The target was D,D-heptose 1,7-bisphosphate phosphatase from Pseudomonadota: MKLIILDRDGVINHDSDQFIKSPDEWRPIPGSLEAIARLNQAGYRVVVASNQSGLGRGLFCMDMLNRIHAKMHRMVAMSGGRIDAVFLCPHAADAGCECRKPRAGLLRDIASRYHADLTGVPAVGDALRDVQAALAVGARPILVRTGKGKNTLATGGLPEDIAVYDDLEAVVAGLLGTAA

The starting binder was this nanobody: QVQLVESGGGLVQAGGSLRLSCAASGSVYKIDMMGWYRQAPGKQRELVAAIDTDGSIDYADSVKGRFTISRGNAKNTVYLQMNSLSVEDTAVYYCAALGLIGRSYTGTSLFELYWGQGTQVTVSS

A model of the two together, with the target as the first chain:
Amino acid sequence: MKLIILDRDGVINHDSDQFIKSPDEWRPIPGSLEAIARLNQAGYRVVVASNQSGLGRGLFCMDMLNRIHAKMHRMVAMSGGRIDAVFLCPHAADAGCECRKPRAGLLRDIASRYHADLTGVPAVGDALRDVQAALAVGARPILVRTGKGKNTLATGGLPEDIAVYDDLEAVVAGLLGTAA
Amino acid sequence: QVQLVESGGGLVQAGGSLRLSCAASGSVYKIDMMGWYRQAPGKQRELVAAIDTDGSIDYADSVKGRFTISRGNAKNTVYLQMNSLSVEDTAVYYCAALGLIGRSYTGTSLFELYWGQGTQVTVSS
Repeated sequence: MKLIILDRDGVINHDSDQFIKSPDEWRPIPGSLEAIARLNQAGYRVVVASNQSGLGRGLFCMDMLNRIHAKMHRMVAMSGGRIDAVFLCPHAADAGCECRKPRAGLLRDIASRYHADLTGVPAVGDALRDVQAALAVGARPILVRTGKGKNTLATGGLPEDIAVYDDLEAVVAGLLGTAA
Repeated sequence: QVQLVESGGGLVQAGGSLRLSCAASGSVYKIDMMGWYRQAPGKQRELVAAIDTDGSIDYADSVKGRFTISRGNAKNTVYLQMNSLSVEDTAVYYCAALGLIGRSYTGTSLFELYWGQGTQVTVSS
């Protein structure tokens, strides 16, 4: 089974410092939905691992998050792709949970549900916490420059050999050996 | 955890109509999107139509004006009315639903896309 793990905000869709609280605020990054379709065509199962502290902070409810996810799934489907599952951490940063990245709980839950060893599995994110969560389970972290990615590169703390791409479309072109 | 049961497939003459139905059941906190996909022999599974709880609908270009998706009352039920069928519509049709399952022991919330077993639609010329 080929598996790839994607962050949502800053990878699939444009990030927001004000949180993404409704379907209207969720906007795909150009090329990202088509990249998901290309992954599926190449035999990848696509799973999302996302911190969504806006829930724990009370900025929006689970019903609204479900509507955001419905829009995402429909737009991915219209581009010919699919996302198998979304694993999310709903907690505020100070909640002390095990699932919020950089902790590995989200990725361990993926491994458990798919009965999969995550060693070497591509894990695409835009922040240091995404990289750290991936390393904790032996996955292969990949950084994109979209979202927080440029700031993450400038701040440092990354493995010296980390793969960096401009966006998800470029990641997929590199993984599949094709031009974006 | 979630079961999707399709019905209404079968054999139909070109130009004819069929109505597919799908009901979702099982242990799920909420279903927010349902839809239909199809897969012809040797082809990839493709979206046909999807509808969410706020009534937003998407159709594949190949079926616009011929197919209509609708939700049933009070139930997690979706229908696909297929009119003006042609040989190119021959495929296995799958119901799909986006479901919120709940939380794991680590506090993770899980949303999954679920699939029915599929129902065969065959259009003869």

Residues are numbered sequentially along each chain, not by an antibody scheme. All structures were computed, and every statement about binding is a prediction drawn from a modelled interface rather than a measurement.

The site had two main parts. The nanobody's CDR1 and CDR2 loops faced a target helix bearing Asn66, Ala70, His73 and Arg74. Its CDR3 ran alongside a neighbouring strand, forming backbone hydrogen bonds with target Asp84, Val86 and Leu88.

The first round changed Asp32 to Ile in CDR1, where the aspartate had lain against target Asn66 and hydrogen-bonded to it. The mutation was predicted to strengthen binding greatly, and this design became the running best. Isoleucine kept the packing without the hydrogen bond, which suggested that the bond had not repaid the cost of partly burying a charge.

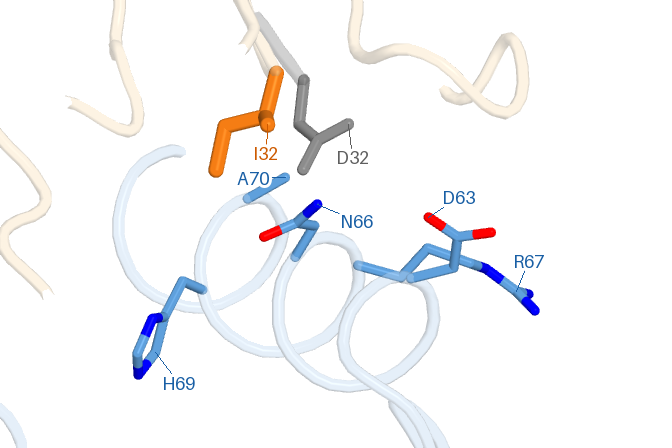
Asp32 to Ile, with the old side chain in gray, the new one in orange, and target residues including Asn66, His69 and Ala70 in blue. Throughout, dashed lines are the polar contacts of just the one model drawn; only those that persist from model to model count as bonds in the text.

Round two combined Asp52 to Trp in CDR2 with Thr106 to Met in CDR3. Asp52 had touched target Ala70 and formed a salt bridge with Arg74, while Thr106 had hydrogen-bonded to target Asp109. The modelled interaction got weaker. Both replacements reached more of the target, but the added packing probably could not make up for the lost polar bonds.

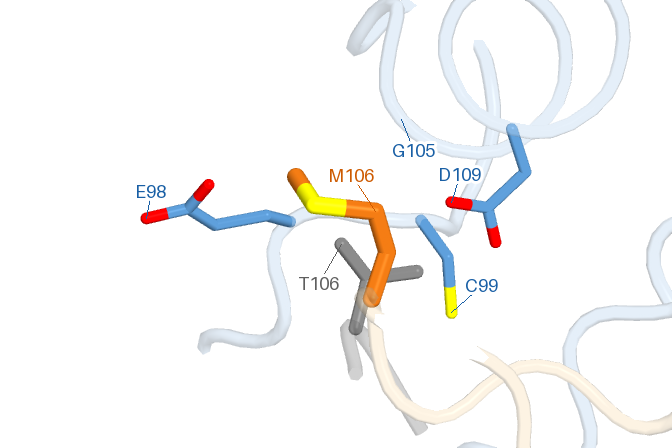
Thr106 to Met beside target Glu98, Cys99, Gly105 and Asp109.

Round three changed Ile32 to Tyr at the contact with target Asn66. This was predicted to impair binding severely. Tyrosine restored a hydrogen bond to Asn66, but binder Phe111 lost contact with target Leu65. A large polar ring may have fitted poorly against this part of the helix.

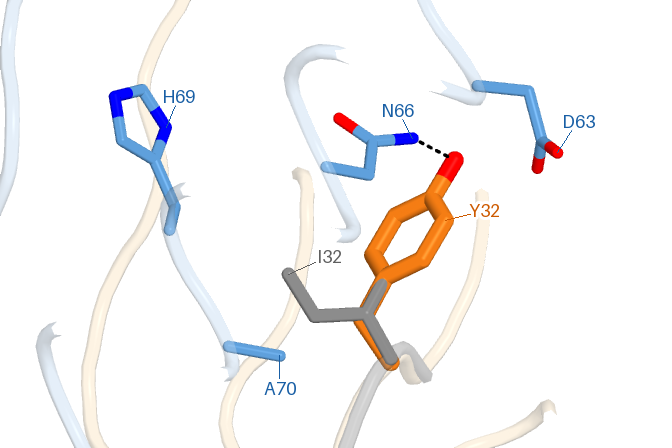
Ile32 to Tyr near target Asp63, Asn66, His69 and Ala70.

In round four, Asp52 to Tyr replaced the salt-bridge partner of target Arg74, and Leu113 to Lys altered a CDR3 residue whose backbone bonded to target Asp84. Predicted binding weakened sharply. Tyrosine merely rested against Arg74, and lysine held no lasting contact. Either loss could have been responsible.

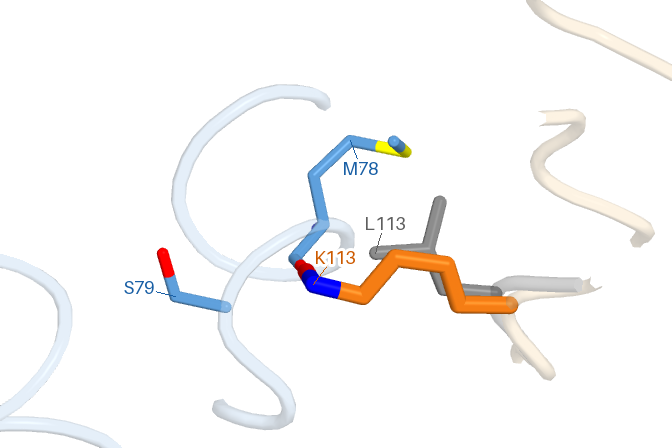
Leu113 to Lys with target Met78 and Ser79, the old binder superimposed on the new pose.

Round five paired Glu112 to Trp with Leu113 to Phe. The glutamate had formed a salt bridge with target Arg113, next to the leucine's backbone bond to target Asp84. The modelled interaction became much weaker. Phenylalanine preserved the backbone bond, whereas tryptophan traded the salt bridge for packing against target Ala85 and Tyr114. The missing charge pair and the bulk of two adjacent aromatics were both plausible causes.

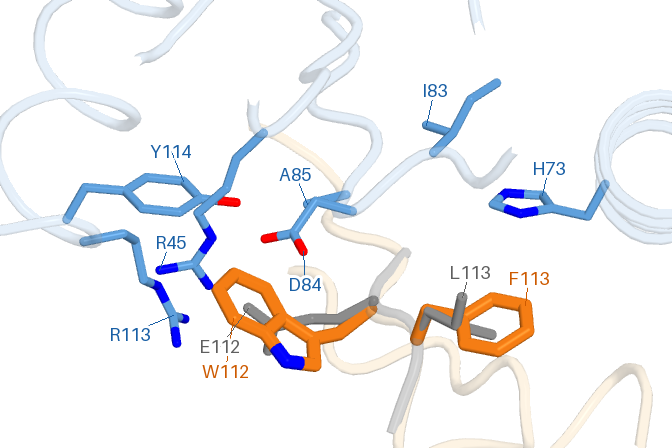
Glu112 to Trp and Leu113 to Phe among target residues including Asp84, Ala85, Arg113 and Tyr114.

Round six made two CDR3 mutations, Thr108 to His and Phe111 to Leu. Thr108 had touched target Leu88, Cys99 and Leu106 and hydrogen-bonded to Asp109; Phe111 had nestled among target Met62, Leu65, His69 and Val86. Predicted binding was essentially unchanged, so neither was kept. Histidine retained most of the threonine's contacts. Leucine kept only target His69 and the backbone bond to Val86, hinting that this bond mattered more than the full ring.

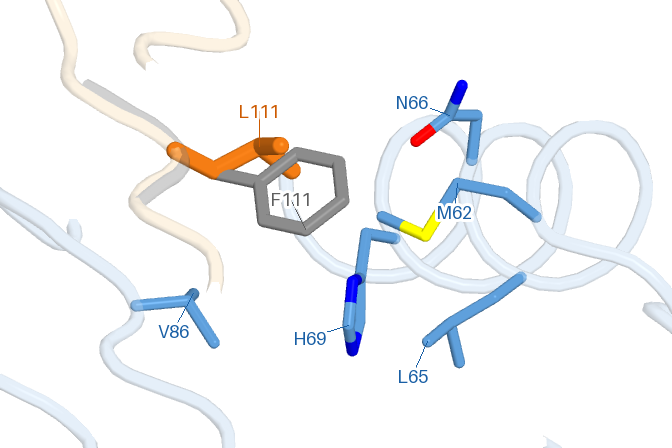
Phe111 to Leu amid target Met62, Leu65, Asn66, His69 and Val86.

Next came Ile32 to Val, at the contact with target Asn66, together with Phe111 to Pro, at the backbone bond to target Val86. The pair was predicted to weaken binding greatly. The nanobody could not be placed reliably, so no new contacts could be read. Proline lacks a backbone amide hydrogen and may have broken the strand pairing, although valine could have contributed.

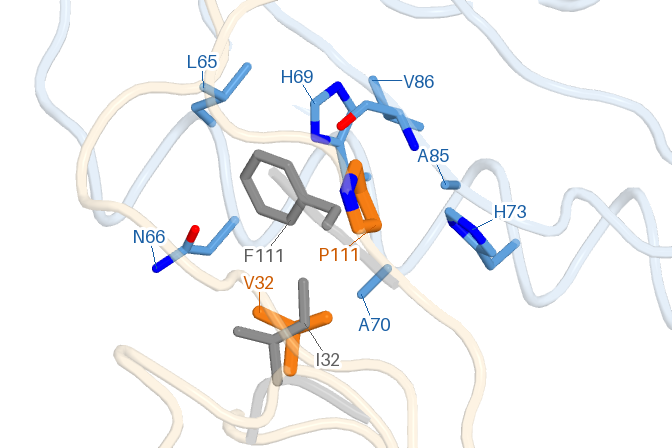
Phe111 to Pro and Ile32 to Val overlaid on the earlier design's pose, near target Asn66, His69 and Val86.

Round eight changed Met33 to Phe in CDR1 and Thr106 to Gly. The methionine had lain across target His73 and Arg74, and the threonine had bonded to target Asp109. The mutations were predicted to impair binding. Phenylalanine touched target Ala70 and His73, glycine only grazed target His91, and binder Ser104 also lost its bond to Asp109. An awkward ring or a loosened CDR3 could each explain the result.

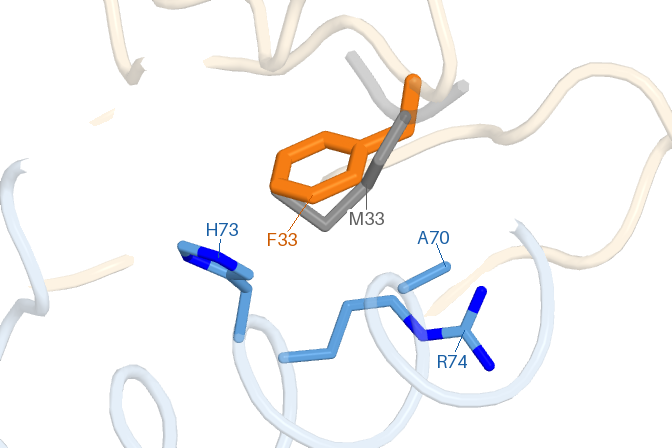
Met33 to Phe facing target Ala70, His73 and Arg74.

Round nine tried Met33 to Leu, at the same helix contact, with Ser109 to Leu in CDR3, where serine had touched target Leu88 and paired with its backbone. The modelled interaction got stronger, and both mutations joined Ile32 in the running best. Leu33 leaned on target Arg74, while Leu109 kept the backbone bond and also reached target Met62 and Pro90. Better nonpolar fit was a possible reason, but neither mutation could be credited alone.

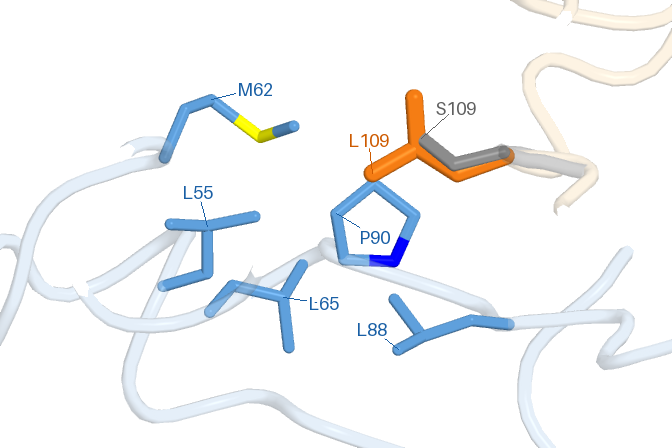
Ser109 to Leu among target Leu55, Met62, Leu65, Leu88 and Pro90.

In round ten, Leu33 to Phe altered the contact with target Arg74, and Asp54 to Gln replaced a CDR2 residue that formed a salt bridge with target Arg67. Predicted binding weakened. The ring again settled on target Ala70 and His73, and glutamine hydrogen-bonded to target Asp63 and Arg67. Neutral bonds may have been a poor substitute for the charge pair, though Phe33 had now appeared in two unfavourable combinations.

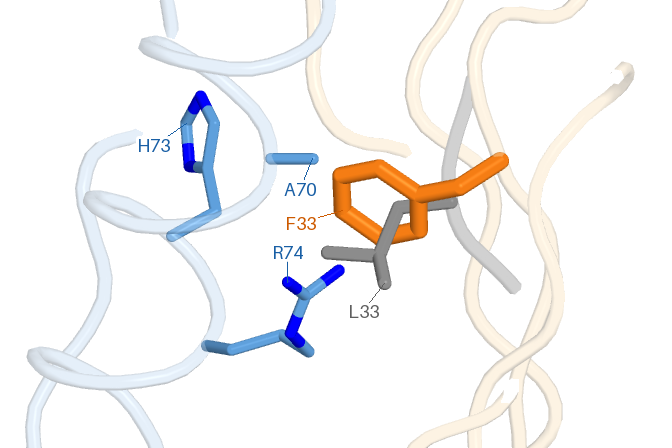
Leu33 to Phe beside target Ala70, His73 and Arg74.

Round eleven combined Leu109 to Pro with Glu112 to Tyr. The leucine had covered target Met62, Leu88 and Pro90, and the glutamate had paired with target Arg113. The modelled interaction stayed about level, and the running best stood. Proline kept the packing but lost the backbone bond. Tyrosine gave up the salt bridge, lay against target Ala85 and Arg113, and hydrogen-bonded to target Arg45, so gains and losses may have cancelled.

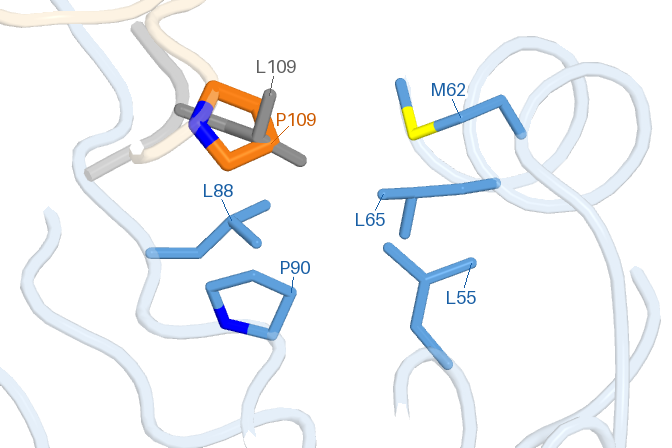
Leu109 to Pro near target Met62, Leu88 and Pro90.

Round twelve changed Leu100 to Met, at a CDR3 position that only brushed target Met62 and Asn66. Predicted binding hardly moved, and leucine stayed. Methionine made fuller contact with target Met62, apparently too small a gain to matter.

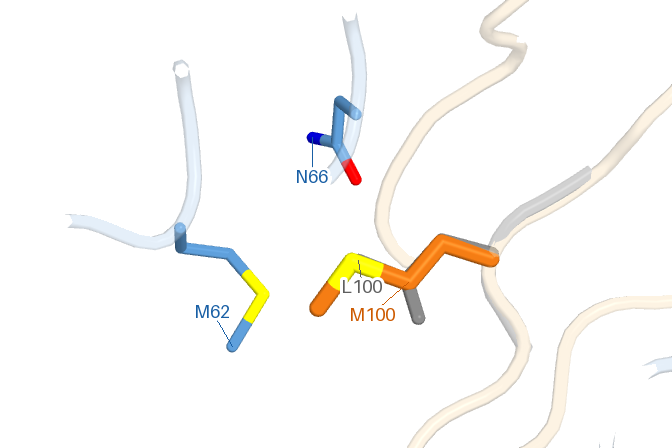
Leu100 to Met beside target Met62 and Asn66.

Round thirteen changed Ile32 to His, again opposite target Asn66. The modelled interaction got far weaker. Histidine both touched Asn66 and hydrogen-bonded to it, as aspartate and tyrosine had. All three fared much worse than isoleucine, implying that a compact nonpolar side chain suited this spot despite its polar neighbour.

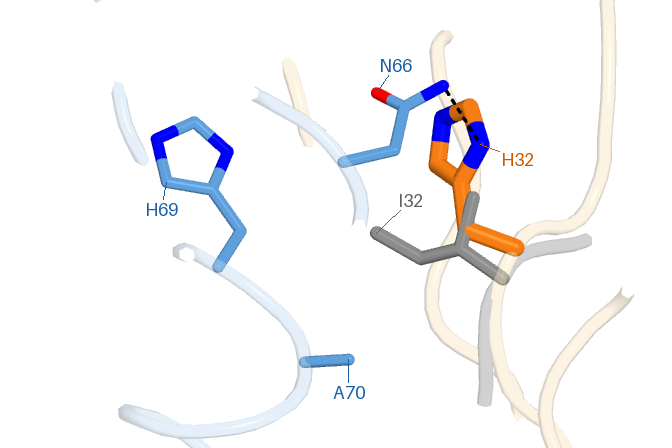
Ile32 to His facing target Asn66, His69 and Ala70.

Round fourteen brought Lys30 to Ser in CDR1 and Leu110 to Gly in CDR3. Lys30 had skimmed target Asp63 and Asn66, while Leu110 had rested on target Phe87 and Arg113. The pair was predicted to leave binding much as it was, and was set aside. Serine made no stable contact and glycine scarcely reached target Val86 and Phe87, so both original side chains probably contributed little.

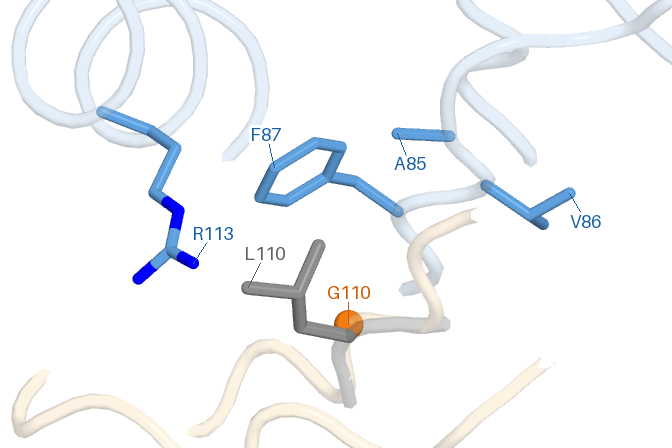
Leu110 to Gly alongside target Ala85, Val86, Phe87 and Arg113.

Round fifteen changed Leu109 to Ala, shortening the side chain that touched target Met62, Leu88 and Pro90. Predicted binding held about steady, and leucine remained. Alanine kept only the contact and backbone bond with Leu88. The leucine's longer reach therefore seemed dispensable, and the gain in round nine may have come from Leu33 or simply from replacing serine.

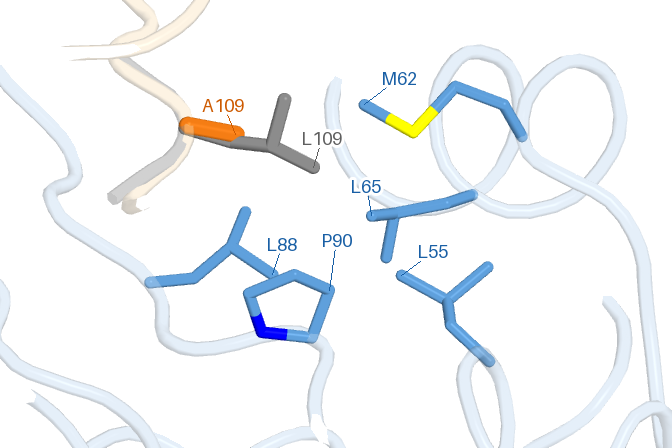
Leu109 to Ala near target Met62, Leu88 and Pro90.

Round sixteen paired Ser56 to Ile in CDR2 with Gly102 to Ile in CDR3. The serine had only grazed target Arg74, and the glycine had no consistent partner. Together they were predicted to improve binding, and both entered the running best. Ile56 packed against target Arg74 and Ile102 lightly touched target Met62, although binder Thr108 lost its bond to target Asp109. Covering the arginine's hydrocarbon stem may have helped, but neither mutation was tested alone.

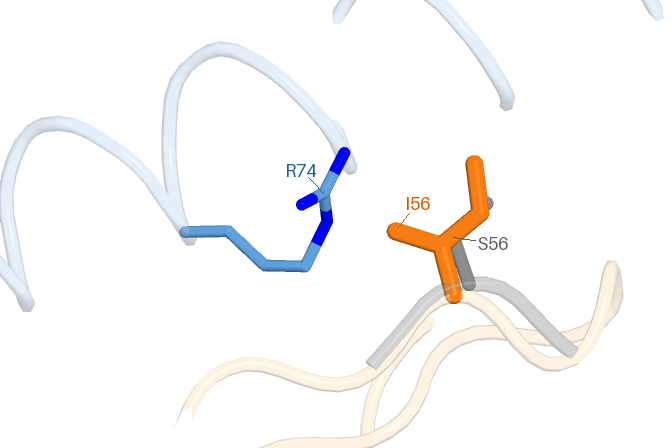
Ser56 to Ile next to target Arg74.

Round seventeen changed Leu33 to Ile, where the leucine now touched both target His73 and Arg74. The modelled interaction was about as strong as before, so leucine was retained. Isoleucine contacted target Ala70 instead, suggesting that an aliphatic side chain mattered more here than its exact partner on the helix.

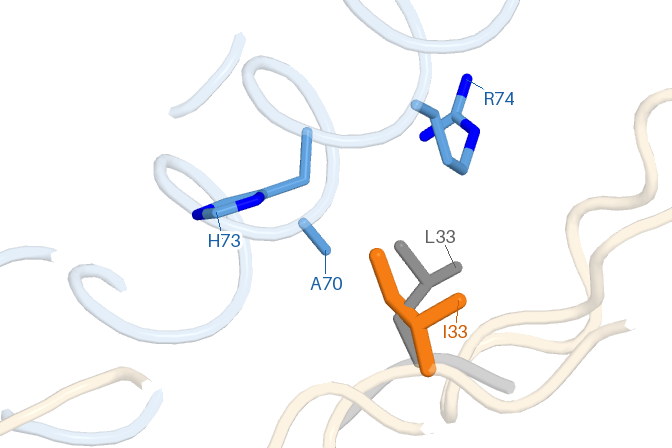
Leu33 to Ile beside target Ala70, His73 and Arg74.

The best design overall came from round sixteen and carried Asp32 to Ile, Met33 to Leu, Ser56 to Ile, Gly102 to Ile and Ser109 to Leu. Its interface was modelled with confidence, and it was predicted to bind far more strongly than the starting nanobody.

Its sequence was: QVQLVESGGGLVQAGGSLRLSCAASGSVYKIILMGWYRQAPGKQRELVAAIDTDGIIDYADSVKGRFTISRGNAKNTVYLQMNSLSVEDTAVYYCAALGLIIRSYTGTLLFELYWGQGTQVTVSS

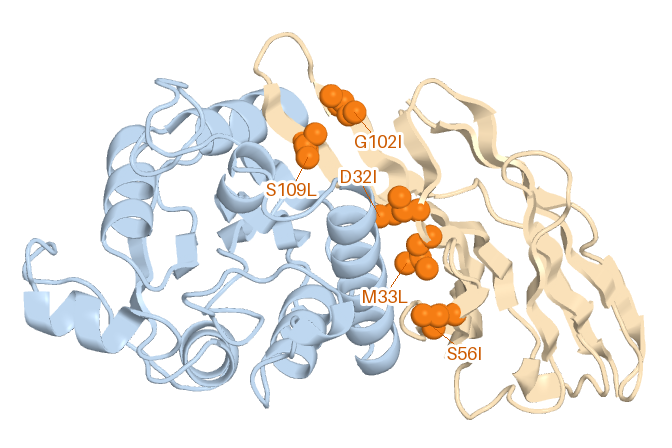
The whole final complex, with the target in pale blue, the binder in pale orange and the side chains that differ from the start as orange spheres.

Along the target helix, the predictions favoured aliphatic side chains backed by acidic ones. The clearest preference was isoleucine at binder position 32, against target Asn66, and either leucine or isoleucine served at 33. Binder Asp52 and Asp58 paired with target Arg74, and binder Asp54 with target Arg67. Isoleucines at 56 and 102 were favoured as a pair.

Along the target strand, the favoured design held backbone bonds from binder positions 109, 111 and 113 to target Leu88, Val86 and Asp84, with a hydrophobic residue at 111 and Glu112 facing target Arg113. Side-chain size seemed to matter little at binder 109 and 110. The predictions argued most directly against aspartate, tyrosine or histidine at 32. With less certainty, because those mutations came in pairs, they also argued against aromatics at 33 or 52, losing Asp54 or Thr106, proline at 111, lysine at 113, and bulky rings at both 112 and 113.